Substitutions in an antibody Fv against a bacterial 2Fe-2S protein

The target was the 2Fe-2S iron-sulfur cluster-binding protein from Photobacterium phosphoreum.

Target sequence: MWQLKIRAVSAFTVIASQAGSEVEFSVRAKQSLLDAIRAQGLRLDSACEIGTCGRCKVTYSGDVDHRDSVLSARERQTYMTPCVSRAKSGVLKLELA

Starting Fv, with VH and VL each numbered sequentially: VH: QVQLVQSGAEVKKPGSSVKVSCKASGGSLSKHHVSWVRQAPGQGLEWMGWIYPAYGVTNYAQKFQGRVIITADESSNTAYMELNSLKSEDTAVYYCAKSERLYDSSSSGYETYPLGIWGQGTMVTVSS VL: DIVLTQTPLSLPVSLGDQASISCRSSQSLVDSNGNTYLHWYLQKPGQSPKLLIYKVSNRASGVPDRFSGSGSGTDFTLKISRVEAEDLGVYFCSQELVILRFTFGAGTKLELK

The predicted pose of the binder on its target:
């Protein structure tokens, strides 16, 4: 019998660029990255919000815990899904269109 | 379904402050952008700023930066706009408005947040 | 700031007329993905503004199909195919190229001749 390891959900910092401007904000432990991006008044394409459609994917750099079910391994090198995914550590940098 | 009800008209002297309230019913303001927009007599509309009540994030128009404070109280489902150092040119109707998250039905596109639900407006008169 | 110039400022009509209102932006309202962030509002006499059209041509809920929006880049038009008494008031175009940061045109008053 094996058990799933429960992952800790922690706060992290984001630096997001959109339309030639840049904003830095914190994402709280109980706050989705998608919700934090929306709270900052940043524009994002989204539909399903559960990680199955890929509409919310954004270009990133940083260490990401990918929790979507739609991106290939190759795509995850360039993109992440803010609706379900979070930074593992450090600062997450996002390039929003 | 959602309705925004604002506080009553106010008459203020120059140099004072005003705080206008905007109470929502029929839905929570918490995870929605609430904007304040004013309209001077016989003039057009001027956006002042917004709040996202769940996290207290605000954004202000440059013209009002330093004079306007937008706050919210989640427990009473109410947003507030305070304008300081009032001048006669601040005489206007002040509206709160809730953004509506909308999509373009004909193409895949980014979210847009037009002002879909408006309060009734609050007349603020600044005179000596 | 993005300036929106509306013409005409006053548009006298008879009921049943077609009406056409122009809005011109000081810069393109199109983002890098081809989305255009131009909205229209109607303020009836003594009332708050109400959303009429969003993203150029999409009618808000409950808006009759006699209202149509069109345009591209910097030039936009609102048309009313047959003006009714309930359509009288001031029409504002508004831009949201930077999300949730609005500017408005000065308005076009639709009024009876």
């Amino acid at each position: 019998m094996w058990q799933l390891k429960i992952r800790a959900v922690s706060a992290f910092t984001v630096i997001a660029s959109q339309a030639g401007s840049e904003v830095e904000f914190s994402v709280r432990a109980k706050q989705s990255l998608l919700d934090a991006i929306r709270a900052q008044g940043l524009r994002l394409d989204s539909a399903c919000e559960i990680g199955t459609c890929g509409r919310c994917k954004v270009t990133y750099s940083g260490d990401v815990d990918h929790r979507d079910s739609v991106l290939s391994a190759r795509e995850r090198q360039t993109y992440m899904t803010p609706c379900v995914s979070r930074a593992k550590s450090g600062v997450l940098k996002l390039e929003l269109a | 379904q959602v309705q925004l009800v604002q506080s009553g008209a106010e008459v203020k002297k120059p140099g004072s402050s005003v705080k206008v309230s905007c109470k929502a019913s029929g839905g929570s303001l918490s995870k929605h952008h609430v904007s304040w927009v004013r309209q001077a007599p016989g003039q057009g509309l001027e956006w002042m700023g917004w709040i996202y009540p769940a996290y207290g994030v605000t954004n202000y128009a440059q013209k009002f930066q330093g004079r306007v404070i937008i706050t919210a109280d989640e427990s009473s489902n109410t947003a507030y706009m305070e304008l300081n150092s009032l001048k006669s040119e601040d005489t206007a109707v002040y509206y709160c408005a809730k953004s509506e998250r909308l999509y373009d039905s004909s193409s895949s596109g980014y979210e847009t947040y037009p002002l879909g639900i408006w309060g009734q407006g609050t007349m603020v008169t600044v005179s000596s | 700031d993005i300036v929106l110039t509306q013409t005409p400022l006053s548009l006298p009509v008879s009921l049943g007329d077609q009406a056409s209102i122009s809005c011109r932006s000081s810069q393109s309202l199109v983002d890098s993905n081809g989305n255009t962030y131009l909205h229209w509002y109607l303020q009836k006499p003594g009332q708050s503004p109400k959303l009429l059209i969003y993203k150029v041509s999409n009618r808000a809920s409950g808006v009759p199909d006699r209202f149509s929006g069109s345009g591209s880049g910097t030039d936009f038009t609102l048309k009313i195919s047959r003006v009714e008494a309930e359509d009288l008031g001031v029409y504002f175009c508004s831009q949201e190229l930077v999300i949730l940061r609005f500017t408005f045109g000065a308005g076009t008053k639709l009024e009876l001749k």

All structures and outcomes described here were computed, and none was measured in the laboratory.

Round 1. The first substitution was VH Y55D, in CDR-H2. Tyr55 had packed against target Arg28, Gln31, Asp35 and Ala39 and hydrogen-bonded to Asp35. Predicted binding was improved, and the variant became the current lead. Asp55 formed a salt bridge with Arg28 and a hydrogen bond to Gln31 while still resting on Ala39. Pairing a carboxylate with the arginine probably outweighed the losses, which included VH Lys31 packing on target Asp35 and the hydrogen bond from VH Tyr52 to that residue.

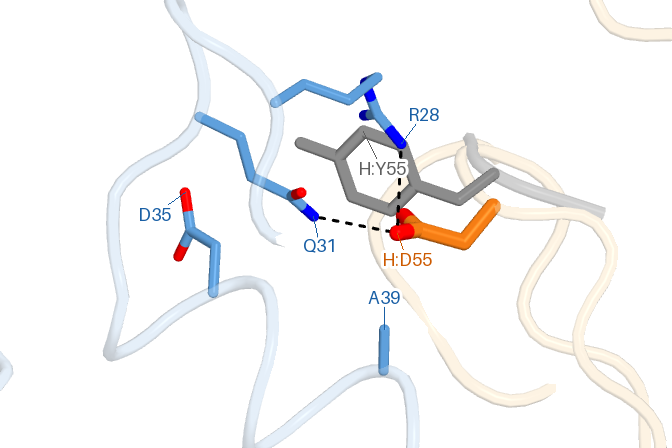
VH Y55D with target Arg28, Gln31, Asp35 and Ala39, showing the old side chain in gray, the new one in orange and the target residues in blue. These views use one predicted model apiece and draw its polar contacts as dashes; the text goes by what most predictions agree on, which may be fewer bonds.

Round 2. VH R101K changed a CDR-H3 arginine that formed a salt bridge with target Glu49 and lay against the like-charged target Arg38. The variant was expected to be a much weaker binder and was dropped. It could not be placed reliably on the target, so its contacts were unknown. Since lysine keeps the positive charge, the site may depend on arginine's longer reach or its flat guanidinium group, which can stack against another arginine.

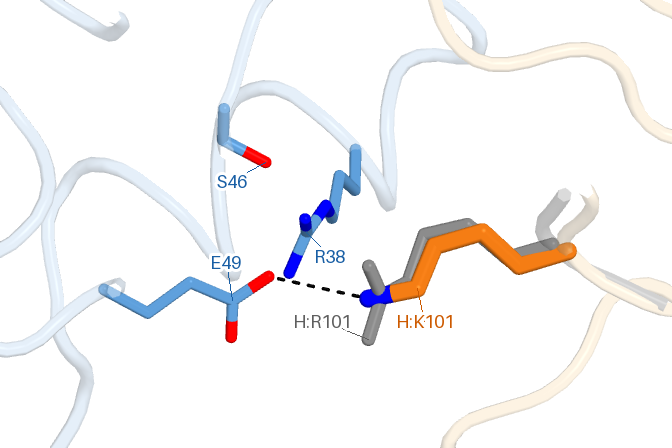
VH R101K with target Arg38, Ser46 and Glu49.

Round 3. In CDR-L1, VL N33S shortened an asparagine that only grazed Ala97, the target's last residue. Predicted binding was essentially unchanged, and Asn33 was retained. The serine made no lasting contact with the target, suggesting that the original touch had contributed little.

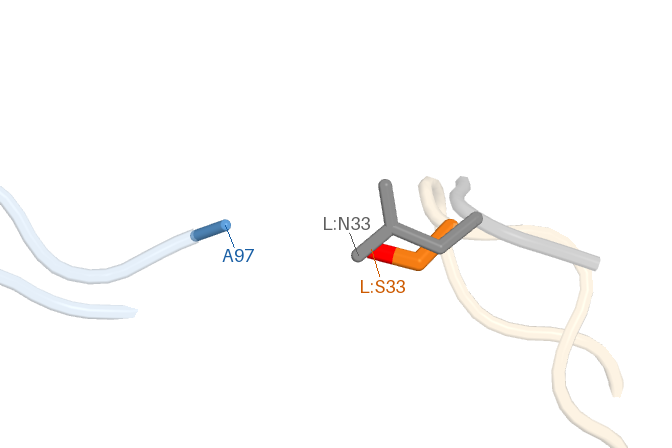
VL N33S with target Ala97.

Round 4. VL V98Y put an aromatic ring in CDR-L3, where valine had marginal contact with target Arg43. Predicted affinity was lower, so the valine stayed. Tyrosine engaged Arg43 no more closely, and VH Val57 lost its packing on target Gln40. The extra bulk may have shifted the fit without adding a useful interaction.

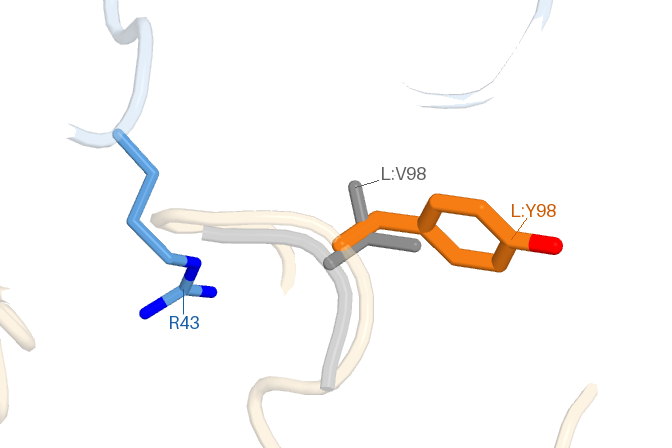
VL V98Y with target Arg43.

Round 5. Next door, VL I99Q replaced an isoleucine that packed on the target loop at Gly41, Leu42 and Arg43. The design ranked higher and took over as the current lead. Gln99 still packed on Gly41 and Arg43, and it hydrogen-bonded to Arg43 and to the backbone of Gly41 and Leu42. Those bonds may have helped in this setting, as may exchanging a rigid, beta-branched side chain for one that adapts more easily to a loop.

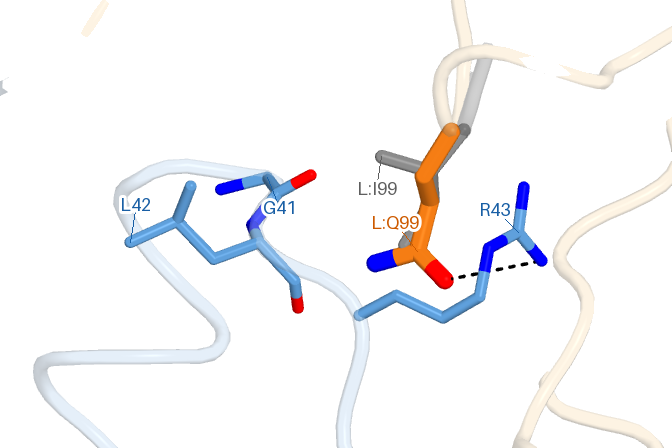
VL I99Q with target Gly41, Leu42 and Arg43.

Round 6. VH Y52Q removed a CDR-H2 ring that sat on Ala39 in the target helix. Predicted binding was sharply reduced, and the current lead kept its tyrosine. No dependable binding arrangement emerged for the variant. The ring may provide a firm surface for the small alanine, or brace the neighboring antibody loops, in a way that flexible glutamine cannot.

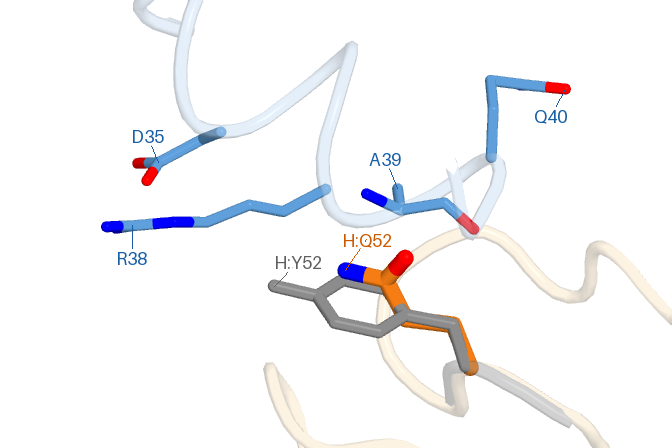
VH Y52Q, laid onto the earlier design's pose, with target Asp35, Arg38, Ala39 and Gln40.

Round 7. VL E96G deleted the side chain of a CDR-L3 glutamate whose backbone hydrogen-bonded to target Arg43. Predicted affinity was much higher, making this the current lead. Gly96 itself scarcely reached Arg43, but the interface rearranged. VH His33 gained a hydrogen bond to the target Ala39 backbone, and VL Asp31 and Asn33 packed on target Ala97. Meanwhile, VH Glu111 and VL Gln99 lost their hydrogen bonds to Arg43, and Gln99 also lost its bond to the Leu42 backbone. The contacts alone did not explain so large a gain. Possibly the glutamate's charge had been poorly accommodated, and removing it let the Fv settle better.

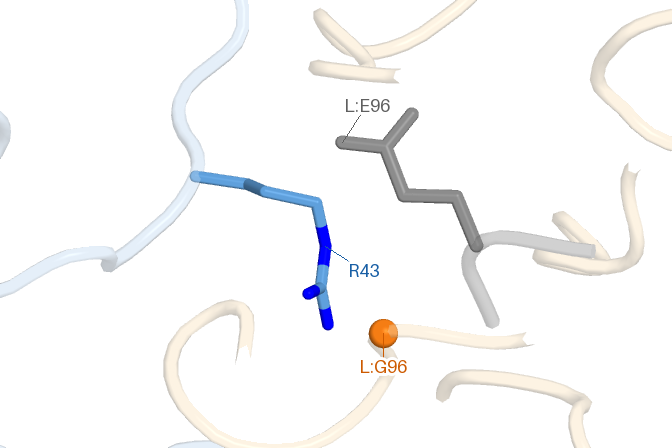
VL E96G with target Arg43.

Round 8. VL S32L enlarged a CDR-L1 serine that brushed target Ala97. The substitution was expected neither to help nor to hurt, and was not adopted. Leucine did pack on Ala97, but VH Glu111 lost its hydrogen bond to target Ser46. The changes may have offset each other, or both may have mattered little.

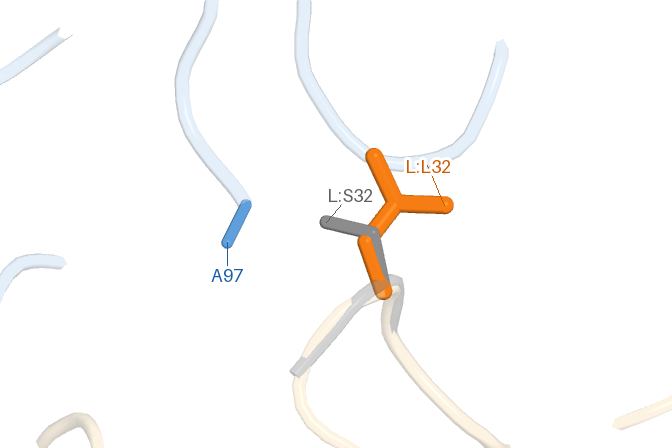
VL S32L with target Ala97.

Round 9. VH Y103T replaced a CDR-H3 tyrosine that made only slight contact with target Ser46. The variant ranked about level with the current lead, which stood. Threonine had no persistent target contact, and VL Tyr37 lost a hydrogen bond to target Arg43. The ring apparently contributed little to the interface.

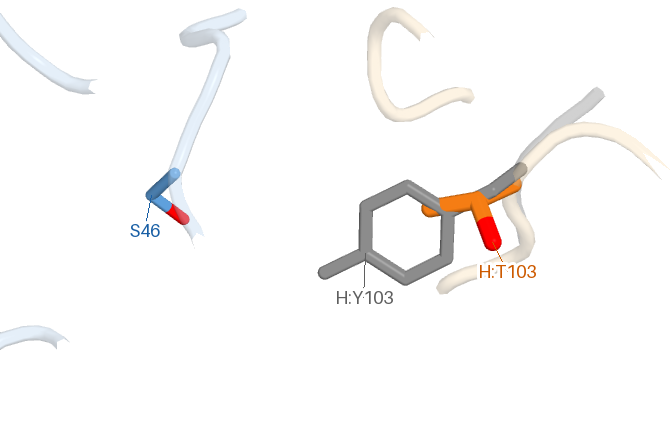
VH Y103T with target Ser46.

Round 10. VH Y103D placed a negative charge at the same position, again replacing the tyrosine beside target Ser46. Predicted affinity stayed about the same, and Tyr103 remained. Aspartate also found no steady partner. With aromatic, small polar and acidic residues all tolerated, this position probably lay outside the working interface.

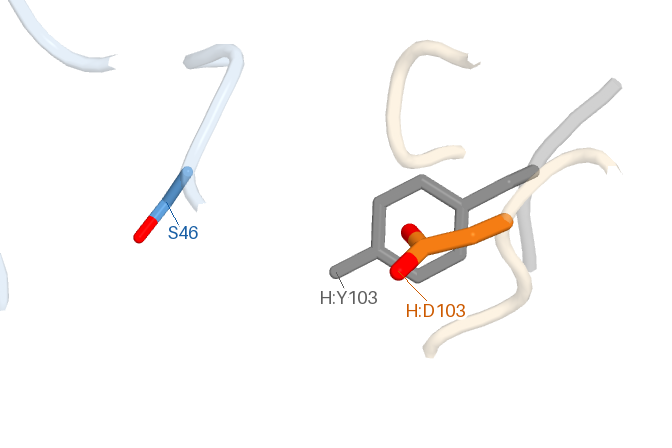
VH Y103D with target Ser46.

Round 11. Further along CDR-H3, VH S108T added a methyl group to a serine that lightly touched target Asp45 and Arg55. Predicted binding hardly moved, so the serine was kept. Threonine retained only the faint contact with Arg55, and the hydrogen bond from VL Tyr37 to target Arg43 again disappeared. That bond therefore seemed dispensable.

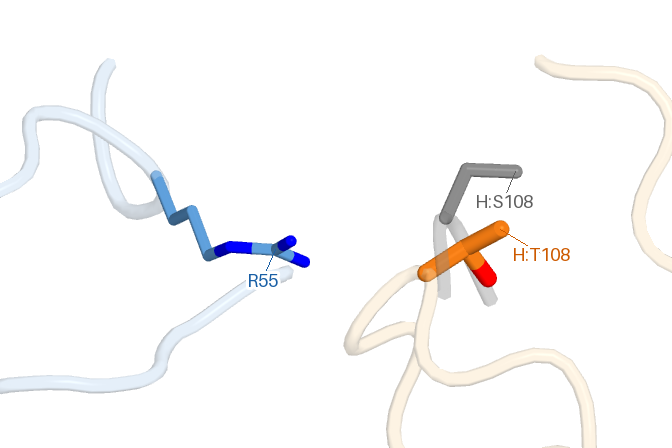
VH S108T with target Arg55.

Round 12. VL G96L restored a sizeable side chain where glycine was just within reach of target Arg43. The design ranked much the same, and Gly96 was carried forward. Leucine made similarly slight contact, while VH His33 lost its bond to the target Ala39 backbone. Because leucine was tolerated, the gain in round 7 more likely came from removing glutamate than from glycine's small size or flexibility.

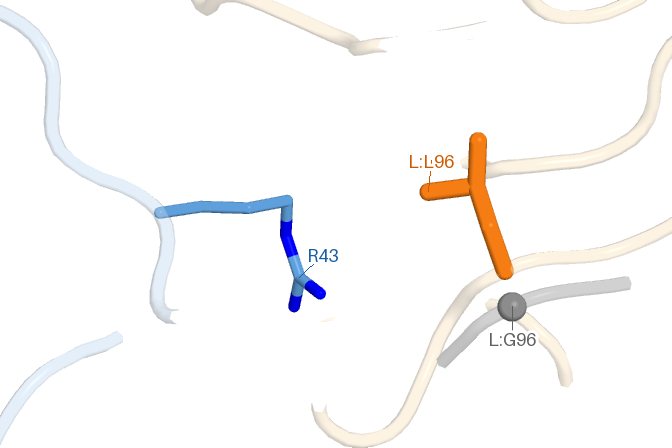
VL G96L with target Arg43.

Round 13. VL Q99L replaced the glutamine, which by now packed on target Val23 and hydrogen-bonded to the target Gln40 backbone. Predicted binding was unchanged, leaving Gln99 in place. Leucine gave up the hydrogen bond and packed on target Val23 and Leu42. Hydrophobic contact could apparently stand in for polar contact here. Neither residue is beta-branched, although isoleucine was not retested alongside Gly96.

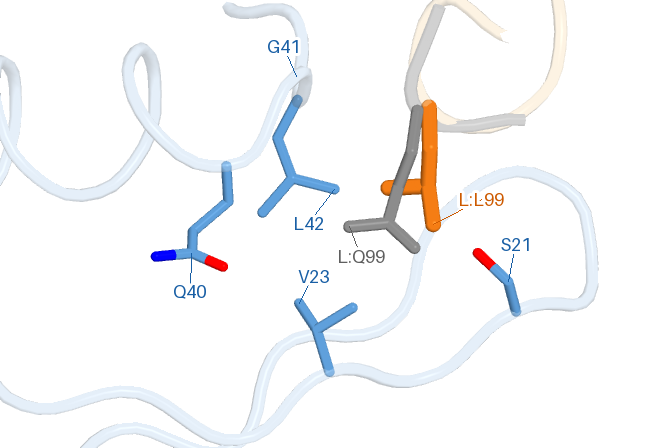
VL Q99L with target Ser21, Val23, Gln40, Gly41 and Leu42.

Round 14. VH G109H added a ring to a CDR-H3 glycine that skimmed target Asp45 and Arg55. The variant was expected to be neither a stronger nor a weaker binder and was set aside. Histidine only grazed Asp45. VH His33 gained packing on target Gly41 and VH Glu111 lost its bond to target Ser46, adjustments that seemed to have little net effect.

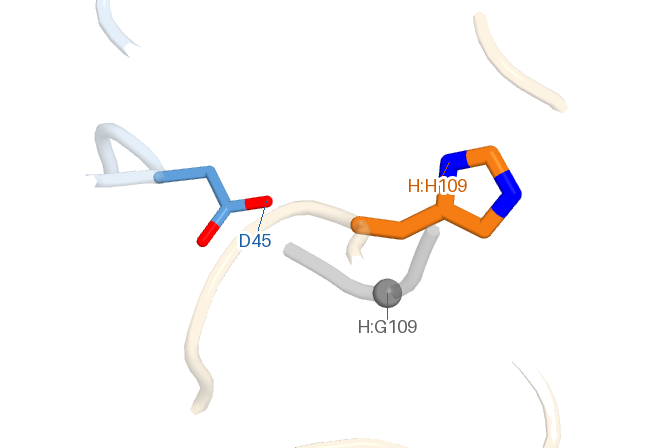
VH G109H with target Asp45.

Round 15. VL S32T made a conservative change to the serine near target Ala97. Predicted affinity was similar, and the current lead was retained. Threonine touched Ala97 just as lightly. Together with the leucine result, this suggested that position 32 was fairly indifferent to side-chain size.

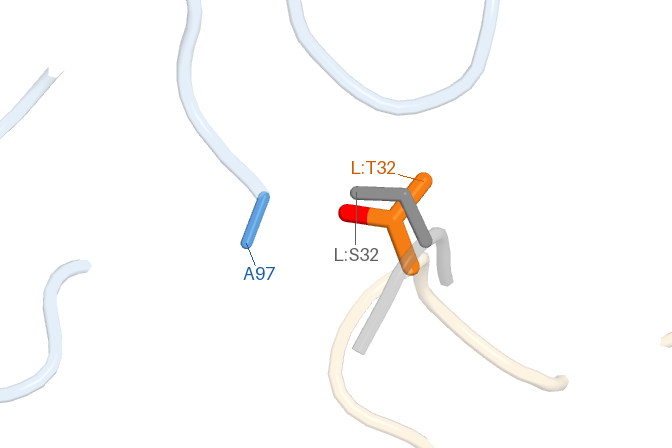
VL S32T with target Ala97.

The best design overall was the round 7 lead, carrying VH Y55D, VL I99Q and VL E96G. It ranked far higher than the starting Fv, and its interface was predicted with confidence.

Final sequence: VH: QVQLVQSGAEVKKPGSSVKVSCKASGGSLSKHHVSWVRQAPGQGLEWMGWIYPADGVTNYAQKFQGRVIITADESSNTAYMELNSLKSEDTAVYYCAKSERLYDSSSSGYETYPLGIWGQGTMVTVSS VL: DIVLTQTPLSLPVSLGDQASISCRSSQSLVDSNGNTYLHWYLQKPGQSPKLLIYKVSNRASGVPDRFSGSGSGTDFTLKISRVEAEDLGVYFCSQGLVQLRFTFGAGTKLELK

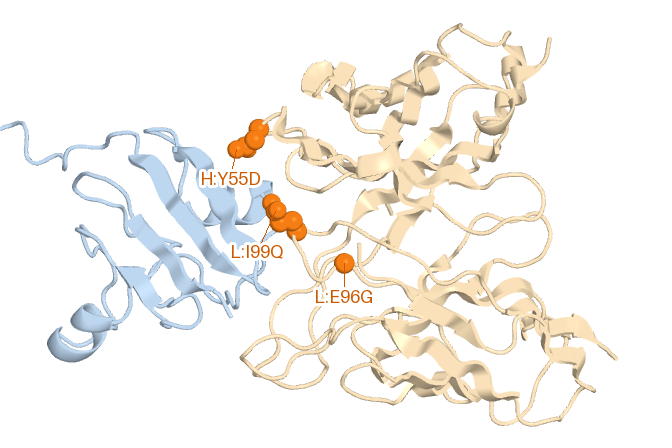
The whole final complex, with the target in pale blue, the Fv in pale orange and the side chains that differ from the start as orange spheres.

For this target, the predictions favored an aspartate at VH 55 facing target Arg28 and Gln31, a tyrosine at VH 52 over target Ala39, and an arginine at VH 101 beside target Arg38 and Glu49. In VL, they favored an uncharged glycine or leucine at 96, and glutamine or leucine at 99 near target Val23.

Other modelled contacts were never tested by substitution. VH Lys31 and Glu111 formed salt bridges with target Asp35 and Arg38, respectively, and VH His33 bonded to the helix backbone. Aromatic rings covered much of the rest: VH Trp50 lay on target Gln40 and Gly41, VH Tyr110 on target Leu44 and Asp45, and VH Tyr113 and VL Tyr37 on target Arg43.

The substitutions tried at VL 32 and 33 and at VH 103, 108 and 109 offered no predicted gain. The predictions argued against tyrosine at VL 98 and, most strongly, against glutamate at VL 96, glutamine at VH 52 and lysine at VH 101.